# Mutating an antibody Fv against a Se/S carrier protein-like domain

The target was the putative Se/S carrier protein-like domain-containing protein from Bacillota.

Target sequence: MCFYVSSVTNAMRGKAVLEQNRICSYISRSTDDTIKNGCGYCLLVTSDFEKAEALLRSVGIRIRGSKQMNDAL

Starting binder, with its heavy chain (HC) and light chain (LC) each numbered sequentially: VH: QVQLQQSGPELVRPGVSVKISCKGSGYTFTNYDMHWVKQSHAESLEWIGVIMIIFNKTNYNQKFKDKATMTVDISSSTAYLELARLTSEDSAIYYCARAGENHEYIAYWGQGTLVTVSS VL: DIVMTQTPKFLLVSAGDKVTITCKASQSVSDQLTWYQQKPGQSPKLLIYYASERAAGVPDRFTGSGYGTDFTFTISTVQAEDLAVYFCQQSLDFPPTFGGGTKVEIK

In silico complex, binder last:
């Protein structure tokens, strides 16, 4: 699942909090026009999606949207 | 309420190092990232880097990675910027600056620390 | 680095005039644009974040707009106390970068 964030700072912050909680994630630049506010960064989380979202919000990260990558046809 | 108090002006010779302090008060120090910004003249602002205090992680502008070292002392709510091997090009005002909510902008600035490198 | 081109560099205006400052990014920064005011002898002060959101305590005469690459900052009726240098900053990408500033003087 991809969590969209608007800045590289929050992408890095998100990766840091997930690493401290043993959740694997990857940062990529996003230009996905199909999701409102999809321009910016994707924080790709491979497991524990509900826990990951809660952790991201717990450190003040504004999530602009999300996309299930298996549904990205 | 939110206050960032920086150490006083520095007048130094080329080649030495300086360490600037920035004490945060009126908020929970670890909850907000701290930025450092260089102002060389009235119309020249450069971002040096950020320390994500809660994670003890730093990210530097590549221009400053060999010049600047950012650290914190959580027990004293104080951030530090160390500038190494100073030259006249390092003469500037240096600001600490606290992130706003959601960490996507700078909300509060310290008063600035003037560093003057004499020849 | 994303280059922020800020125009004009200098404005001399009368009290009550409308001031318009533009900031153009070399690539899209979405809404990740902030405006600061720096009065003489002071540190910068946050005015506007997310391109158009006014910070707490900032008067209504200060407004911002834009998205992507083209951004506008306006002082609807400038006052003598608005004498300052104004900066834009993008925070989408590292390093965050500032515009070159606009000096506003009141005659």
């Amino acid at each position: 699942m991809c969590f969209y964030v608007s800045s590289v700072t929050n992408a890095m912050r998100g990766k840091a909090v997930l690493e401290q909680n043993r959740i694997c994630s990857y940062i990529s630049r996003s230009t996905d026009d199909t999701i409102k506010n999809g321009c910016g960064y994707c924080l790709l989380v491979t497991s524990d999606f509900e826990k990951a979202e809660a952790l991201l919000r717990s450190v003040g990260i504004r999530i602009r949207g999300s996309k299930q990558m298996n549904d990205a046809l | 309420q939110v206050q960032l108090q920086q150490s006083g002006p520095e007048l130094v010779r080329p080649g030495v190092s300086v360490k600037i302090s920035c004490k945060g008060s009126g908020y929970t120090f670890t909850n907000y990232d701290m930025h450092w910004v260089k102002q060389s003249h009235a119309e020249s602002l450069e971002w040096i880097g950020v320390i994500m205090i809660i994670f003890n992680k730093t990210n530097y502008n590549q221009k400053f990675k060999d010049k600047a070292t950012m650290t914190v002392d959580i027990s004293s709510s104080t951030a530090y910027l160390e500038l190494a091997r100073l030259t006249s090009e390092d003469s500037a005002i240096y600001y600490c600056a606290r992130a706003g909510e959601n960490h996507e902008y700078i909300a509060y600035w310290g008063q600035g620390t003037l560093v003057t490198v004499s020849s | 680095d994303i280059v922020m081109t800020q125009t004009p560099k200098f404005l001399l205006v009368s009290a009550g005039d409308k001031v318009t400052i533009t900031c153009k990014a070399s690539q899209s920064v979405s809404d990740q644009l902030t405006w600061y005011q720096q009065k003489p002898g002071q540190s910068p002060k946050l005015l506007i974040y997310y391109a158009s959101e006014r910070a707490a305590g900032v008067p209504d005469r200060f407004t911002g707009s834009g998205y992507g690459t083209d951004f506008t900052f306006t002082i609807s009726t400038v006052q003598a106390e608005d004498l300052a240098v104004y900066f834009c900053q993008q925070s989408l990408d590292f390093p965050p970068t500032f515009g070159g500033g606009t000096k506003v003087e009141i005659k």

Every structure and outcome below was predicted by computer, and none was confirmed by experiment.

## CDR-H2, CDR-L3 and neighboring loops

The first design introduced HC M52D, replacing a CDR-H2 methionine that lay against target M12 and R13. With this mutation, binding was predicted to weaken, so the starting sequence remained the working design. No reliable pose emerged, but a short, charged aspartate probably made a poor partner for the nonpolar parts of those side chains.

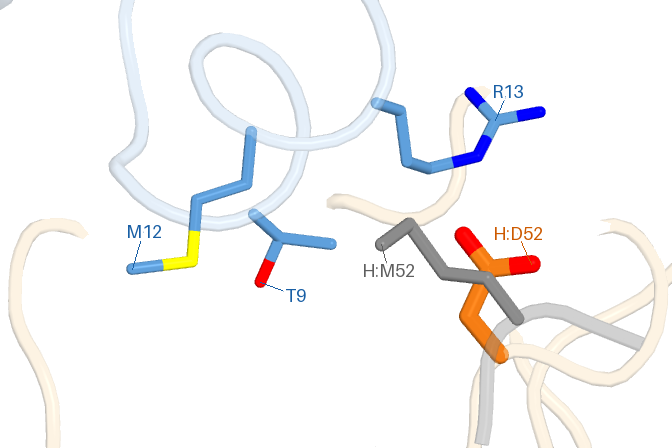
HC M52D, with the old side chain in gray, the new one in orange, and target T9, M12 and R13 in blue. The close-ups each come from a single predicted structure, whose polar contacts are dashed; the discussion ignores those that don't recur across predictions.

The next design paired HC I54R with LC F94H. The isoleucine had only grazed target R13 and Q20, and the phenylalanine target V8. The computed verdict was better, and both mutations were carried forward. LC H94 settled against target V8, while HC R54 merely brushed target S58 and V59. The smaller ring may have fitted more snugly, although neither mutation was tested alone.

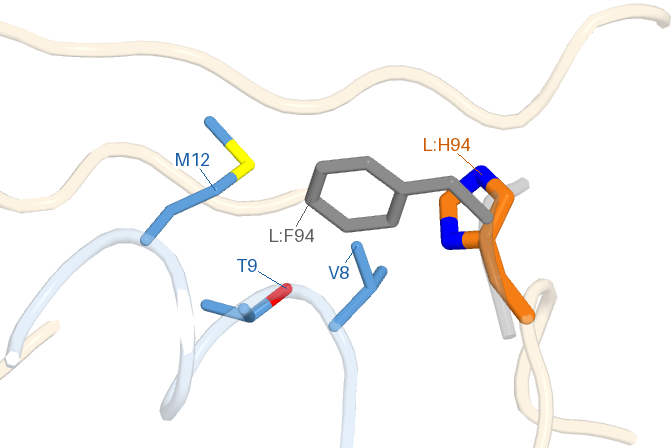
LC F94H beside target V8, T9 and M12.

HC D33G, LC L92K and LC D93N changed, respectively, a salt bridge partner of target R13, a contact with target S6 and a hydrogen bond partner of target Y41. With these mutations, the binder ranked far below the working design in predicted binding and was set aside. Its pose was uncertain. Removing two acids and adding a lysine plausibly suited this arginine-rich surface poorly.

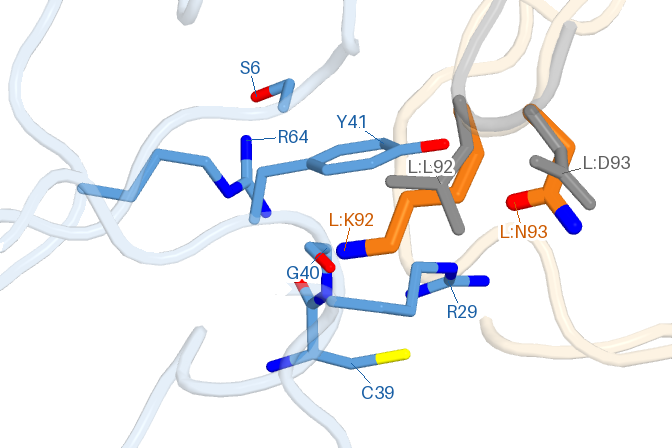
LC L92K and D93N, laid onto the earlier design's pose, near target S6, R29 and Y41.

LC L92N and D93Y altered the same CDR-L3 contacts with target S6 and Y41. In predicted binding, the pair left the binder on par with the working design, which was retained. LC N92 hydrogen-bonded to the backbone of target S6, and LC Y93 leaned on target R29. The new contacts may simply have offset the old ones.

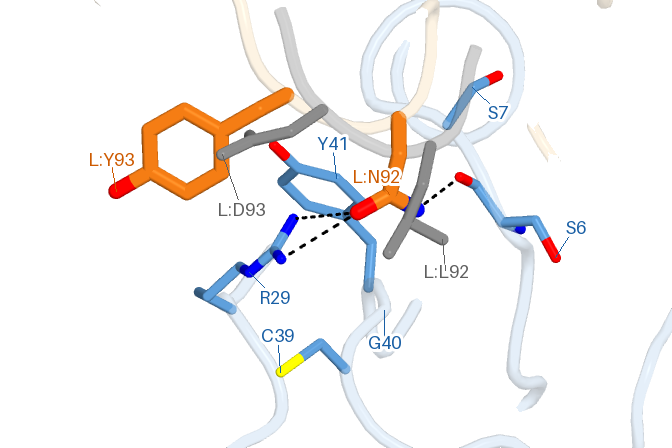
LC L92N and D93Y with target S6, R29 and Y41.

HC V50F enlarged a valine that scarcely reached target T9, while LC D31E lengthened an acid bridging target R62 and R64. When both were introduced, modelled binding weakened, and neither was kept. HC F50 met target T9 and M12, and LC E31 preserved the salt bridges, but HC N102 lost contact with target R62 and LC L92 with target S6. The added bulk may have shifted the fit.

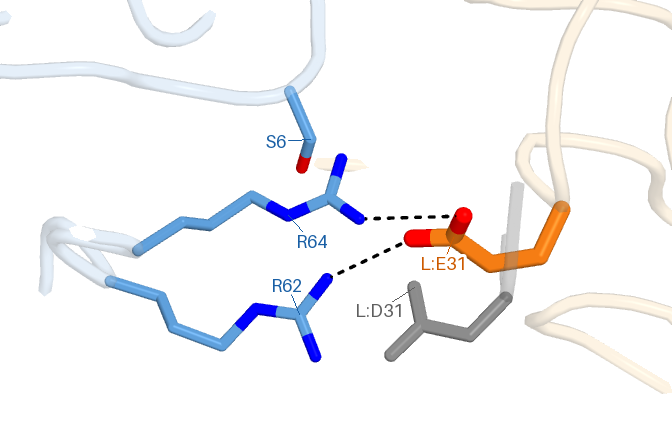
LC D31E near target S6, R62 and R64.

HC M52R replaced the methionine nestled among target T9, M12 and R13. The prediction was far worse, and the methionine stayed. The complex could not be modelled with confidence. Since both an acid and a base had fared poorly here, the site probably preferred a nonpolar side chain, and arginine may also have been repelled by target R13.

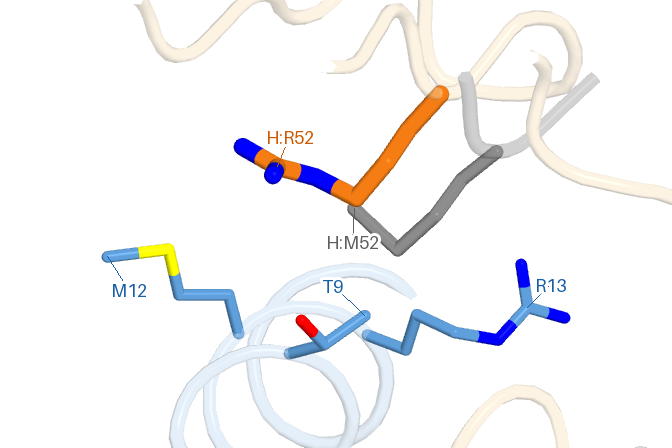
HC M52R among target T9, M12 and R13.

## CDR-H3 and the surface around target R62

HC E104L and LC Y50R changed two partners of target R62: a glutamate that formed a salt bridge with it and a tyrosine that rested against it. With them, predicted binding fell far below that of the working design, and both were discarded. No dependable pose was found. Removing a negative charge and adding a positive one beside an arginine likely turned attraction into repulsion.

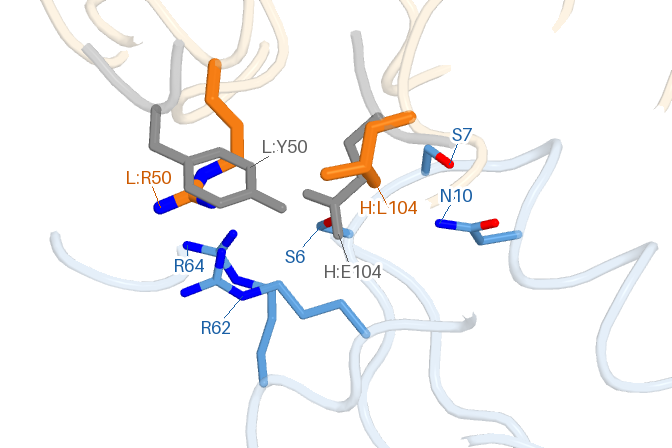
HC E104L and LC Y50R near target N10, R62 and R64.

HC N102W was combined with LC S30H and D31R. The asparagine had touched target R62 and hydrogen-bonded through its backbone to target N10, the serine had no steady partner, and the aspartate had bridged target R62 and R64. For binding, this design was predicted to match the working design, and it was not adopted. HC W102 kept the backbone bond and covered target G60, I61 and R62, while LC H30 reached target G38 and LC R31 target N37. Broader packing may have compensated for the lost salt bridges.

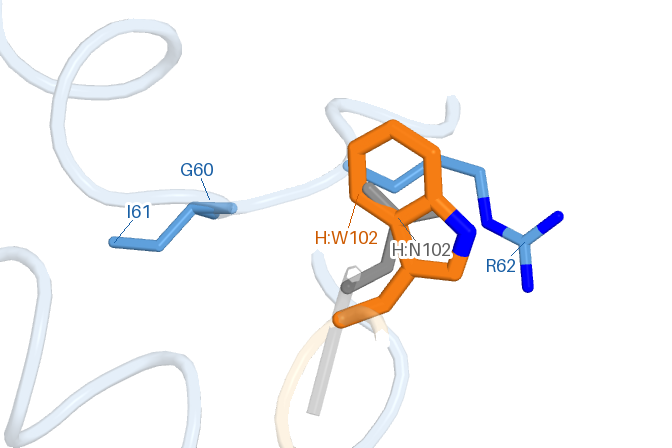
HC N102W beside target G60, I61 and R62.

Next came HC M52F, HC H103N and LC Q32E. The methionine had contacted target T9, M12 and R13, and the glutamine target S6. The histidine had lain against target R13 and hydrogen-bonded to the backbone of target V59. Introducing all three was predicted to weaken binding greatly, so none was kept. Without a trustworthy pose, the contacts could not reveal which mutation was responsible.

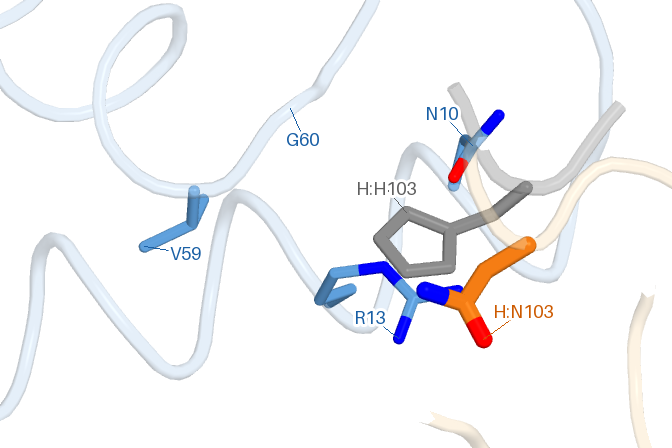
HC H103N with target N10, R13, V59 and G60.

LC Y50W enlarged the CDR-L2 ring that rested on target R62. The computed call was better, and the tryptophan joined the working design. It kept that contact, while hydrogen bonds appeared from HC N102 to the backbone of target G60 and from LC H94 to target T9. An indole offers arginine a broad, electron-rich face, so better cation–π packing was a plausible cause.

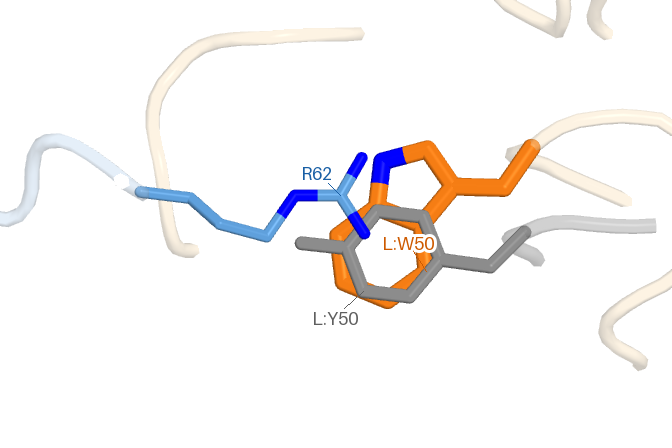
LC Y50W beside target R62.

HC E104N was tried with LC L92T and D93Y. The glutamate had engaged target S6 and R62, the leucine had shared a backbone hydrogen bond with target V8, and the aspartate had engaged target R29 and Y41. With these mutations, the binder was predicted to rank far below the working design and was dropped. No convincing pose resulted. LC D93Y had been tolerated in an earlier combination, which cast suspicion on the lost charge at HC 104 or the branched threonine.

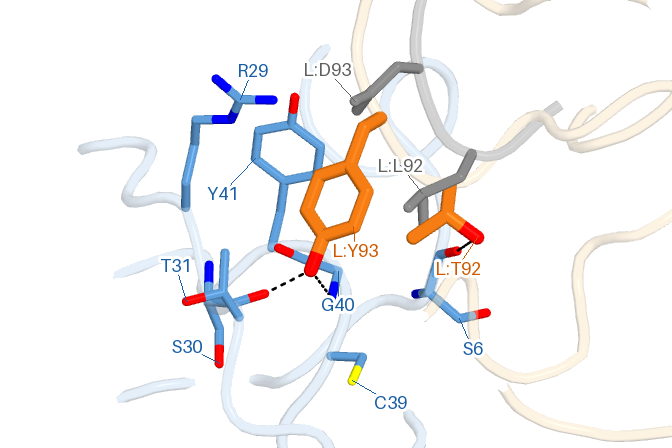
LC L92T and D93Y near target S6, R29 and Y41.

HC E104D shortened the acid that engaged target S6 and R62. It came with LC Q32M, at a contact with target S6, and LC P96A, at a position with no lasting target contact. In predicted binding, this design was superior to the working design, and all three mutations were carried forward. HC D104 kept both partners and added a hydrogen bond to target N10, although HC H103 lost its bond to target V59. LC M32 still touched target S6, and LC A96 remained without a steady partner. The shorter acid may have fitted this polar site better, but its contribution was not isolated.

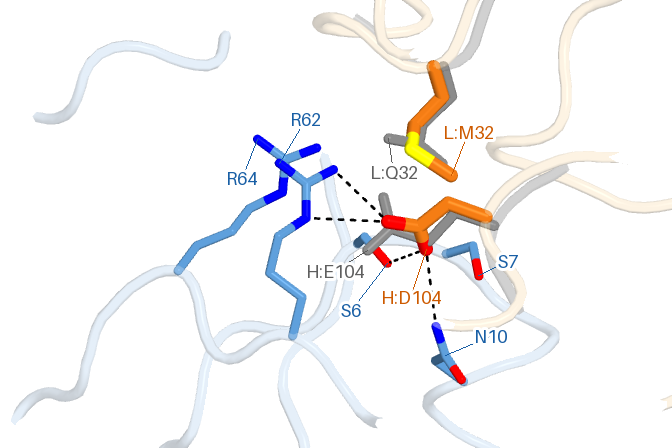
HC E104D and LC Q32M with target S6, N10 and R62.

## CDR-L3 and the target helix bearing M12 and R13

HC N59S trimmed a residue touching target M12. Alongside it, LC L92I and D93R changed the backbone partner of target V8 and the acid engaging target R29 and Y41. Once these were introduced, binding was expected to weaken, and the working design stood. HC S59 hardly reached target M12, LC I92 kept the backbone bond, and LC R93 sat close to target R29. Lost packing and repulsion between the arginines could both have contributed.

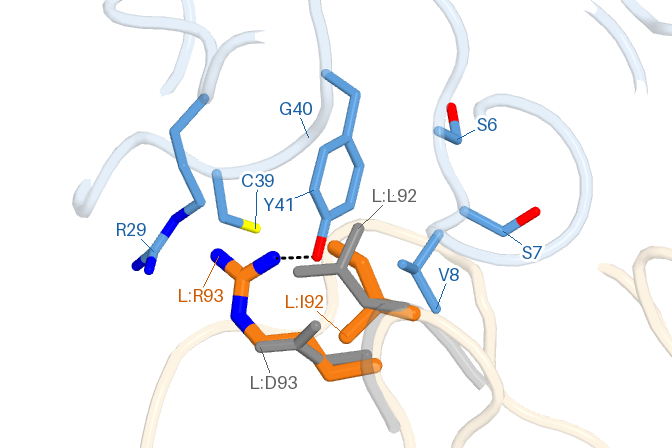
LC L92I and D93R near target V8, R29, C39 and Y41.

HC R54V and LC L92A replaced an arginine that skimmed target Q20 and V59 and the leucine whose backbone bonded to target V8. The predicted result was worse, and neither was retained. HC V54 made only glancing contacts, while LC A92 kept its backbone bond and added one to target Y41. HC F55 lost contact with target V59, but the mixed changes offered no clear explanation.

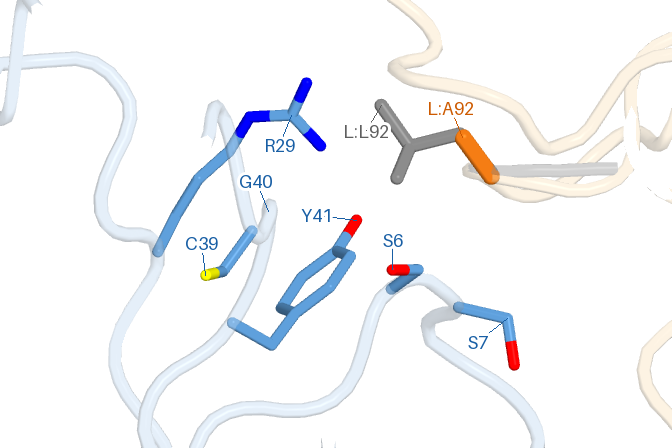
LC L92A with target S6, C39 and Y41.

HC D33V, LC L92I and LC D93I altered the salt bridge partner of target R13, the backbone partner of target V8 and the acid engaging target R29 and Y41. With them, the binder ranked far below the working design in modelled binding and was rejected. HC V33 lay against target T9 and R13, LC I92 preserved the backbone bond, and LC I93 made only faint contacts. LC D31 also lost its pairing with target R62. The missing salt bridges were the likeliest cause.

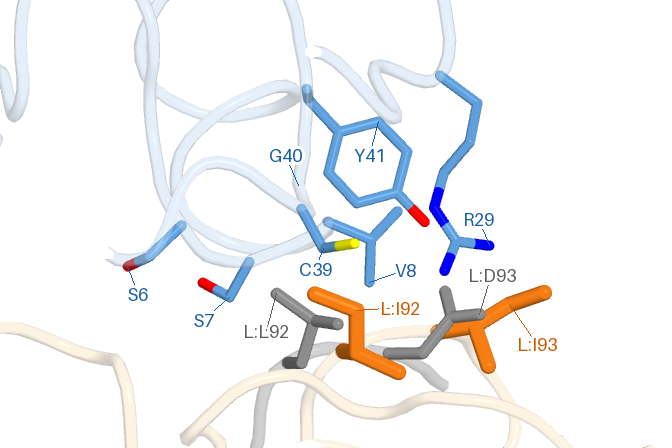
LC L92I and D93I beside target V8, R29 and Y41.

HC D33Y alone replaced the CDR-H1 acid paired with target R13. In predicted binding, it made the binder far inferior to the working design, so the aspartate stayed. The tyrosine pressed against target T9 and R13, but HC M52 and F55 both lost contact with that arginine. The ring apparently could not substitute for the charge and may have crowded its neighbors.

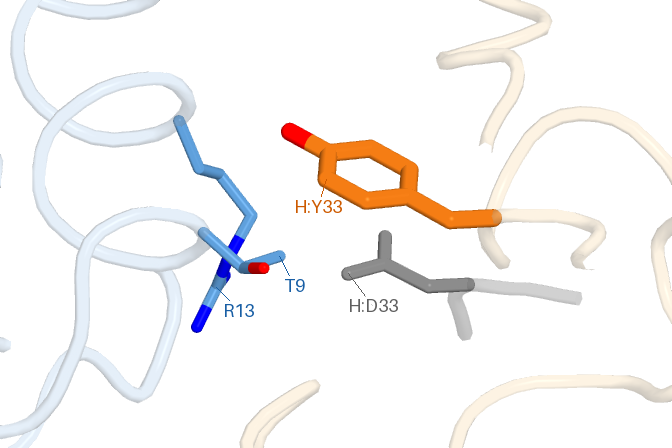
HC D33Y beside target T9 and R13.

## The tip of CDR-H2 and the light-chain edge

HC F55D was combined with LC D31Q and W50E. The phenylalanine had spanned target R13, A16, V17, Q20 and V59, the aspartate had bridged target R62 and R64, and the tryptophan had covered target R62. Introducing the three was predicted to weaken binding sharply, and none was kept. HC D55 formed a salt bridge with target R13, as did LC E50 with target R62, while LC Q31 only grazed target R64. The new ion pairs probably could not repay the loss of the old ones and of both aromatic surfaces.

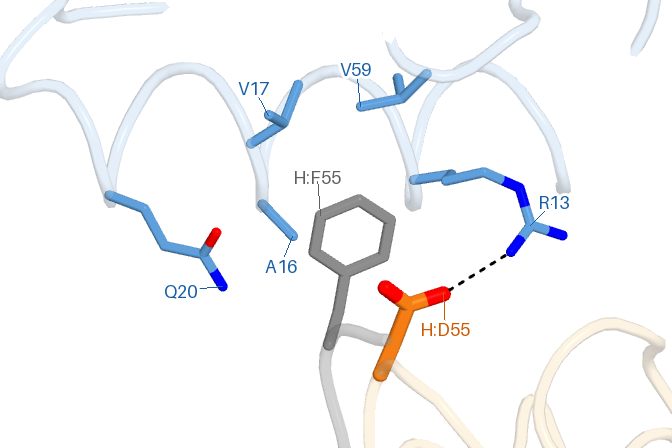
HC F55D with target R13, A16, V17, Q20 and V59.

HC F55H changed the ring on that same target patch, and LC S30Y replaced a serine in light contact with target C39 and R64. The computed verdict was worse, leaving the working design unchanged. HC H55 still touched target A16 and V17 and hydrogen-bonded to target Q20, but gave up target R13 and V59. LC Y30 lay along target G38, C39 and G40, while LC D31 lost its salt bridge to target R62. Either that loss or the smaller, more polar ring at HC 55 may have outweighed the gains.

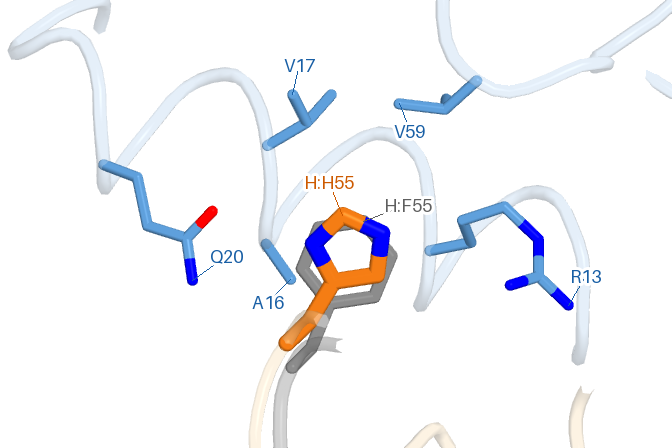
HC F55H with target R13, A16, V17, Q20 and V59.

## The interface as a whole

The best design carried HC I54R and E104D together with LC Q32M, Y50W, F94H and P96A. It was predicted to bind far better than the starting design, and its interface was modelled with moderate confidence.

Final sequence: VH: QVQLQQSGPELVRPGVSVKISCKGSGYTFTNYDMHWVKQSHAESLEWIGVIMIRFNKTNYNQKFKDKATMTVDISSSTAYLELARLTSEDSAIYYCARAGENHDYIAYWGQGTLVTVSS VL: DIVMTQTPKFLLVSAGDKVTITCKASQSVSDMLTWYQQKPGQSPKLLIYWASERAAGVPDRFTGSGYGTDFTFTISTVQAEDLAVYFCQQSLDHPATFGGGTKVEIK

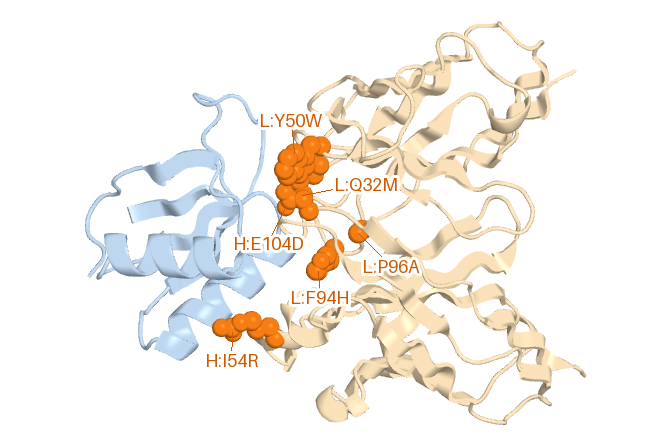
The final complex, with the target in pale blue, the binder in pale orange and the side chains that differ from the start as orange spheres.

The predictions favored meeting this target's arginines with both acids and aromatic rings. Target R13 was best served by aspartate at HC 33, with methionine at HC 52 and phenylalanine at HC 55 covering the surrounding helix. Target R62 was best served by tryptophan at LC 50 and an acid at HC 104. Single mutations supported the choices at HC 33, HC 52 and LC 50, while the others were inferred from combinations.

The favored design also placed LC H94 against target V8 and T9 and kept the backbone bond from LC 92 to target V8. Its acids at LC 31 and LC 93 paired with target arginines, but seemed replaceable when accompanying mutations supplied new contacts. The predictions argued against charge at HC 52, polar replacements for the aromatic rings at HC 55 and LC 50, and loss of the acid at HC 33 or HC 104.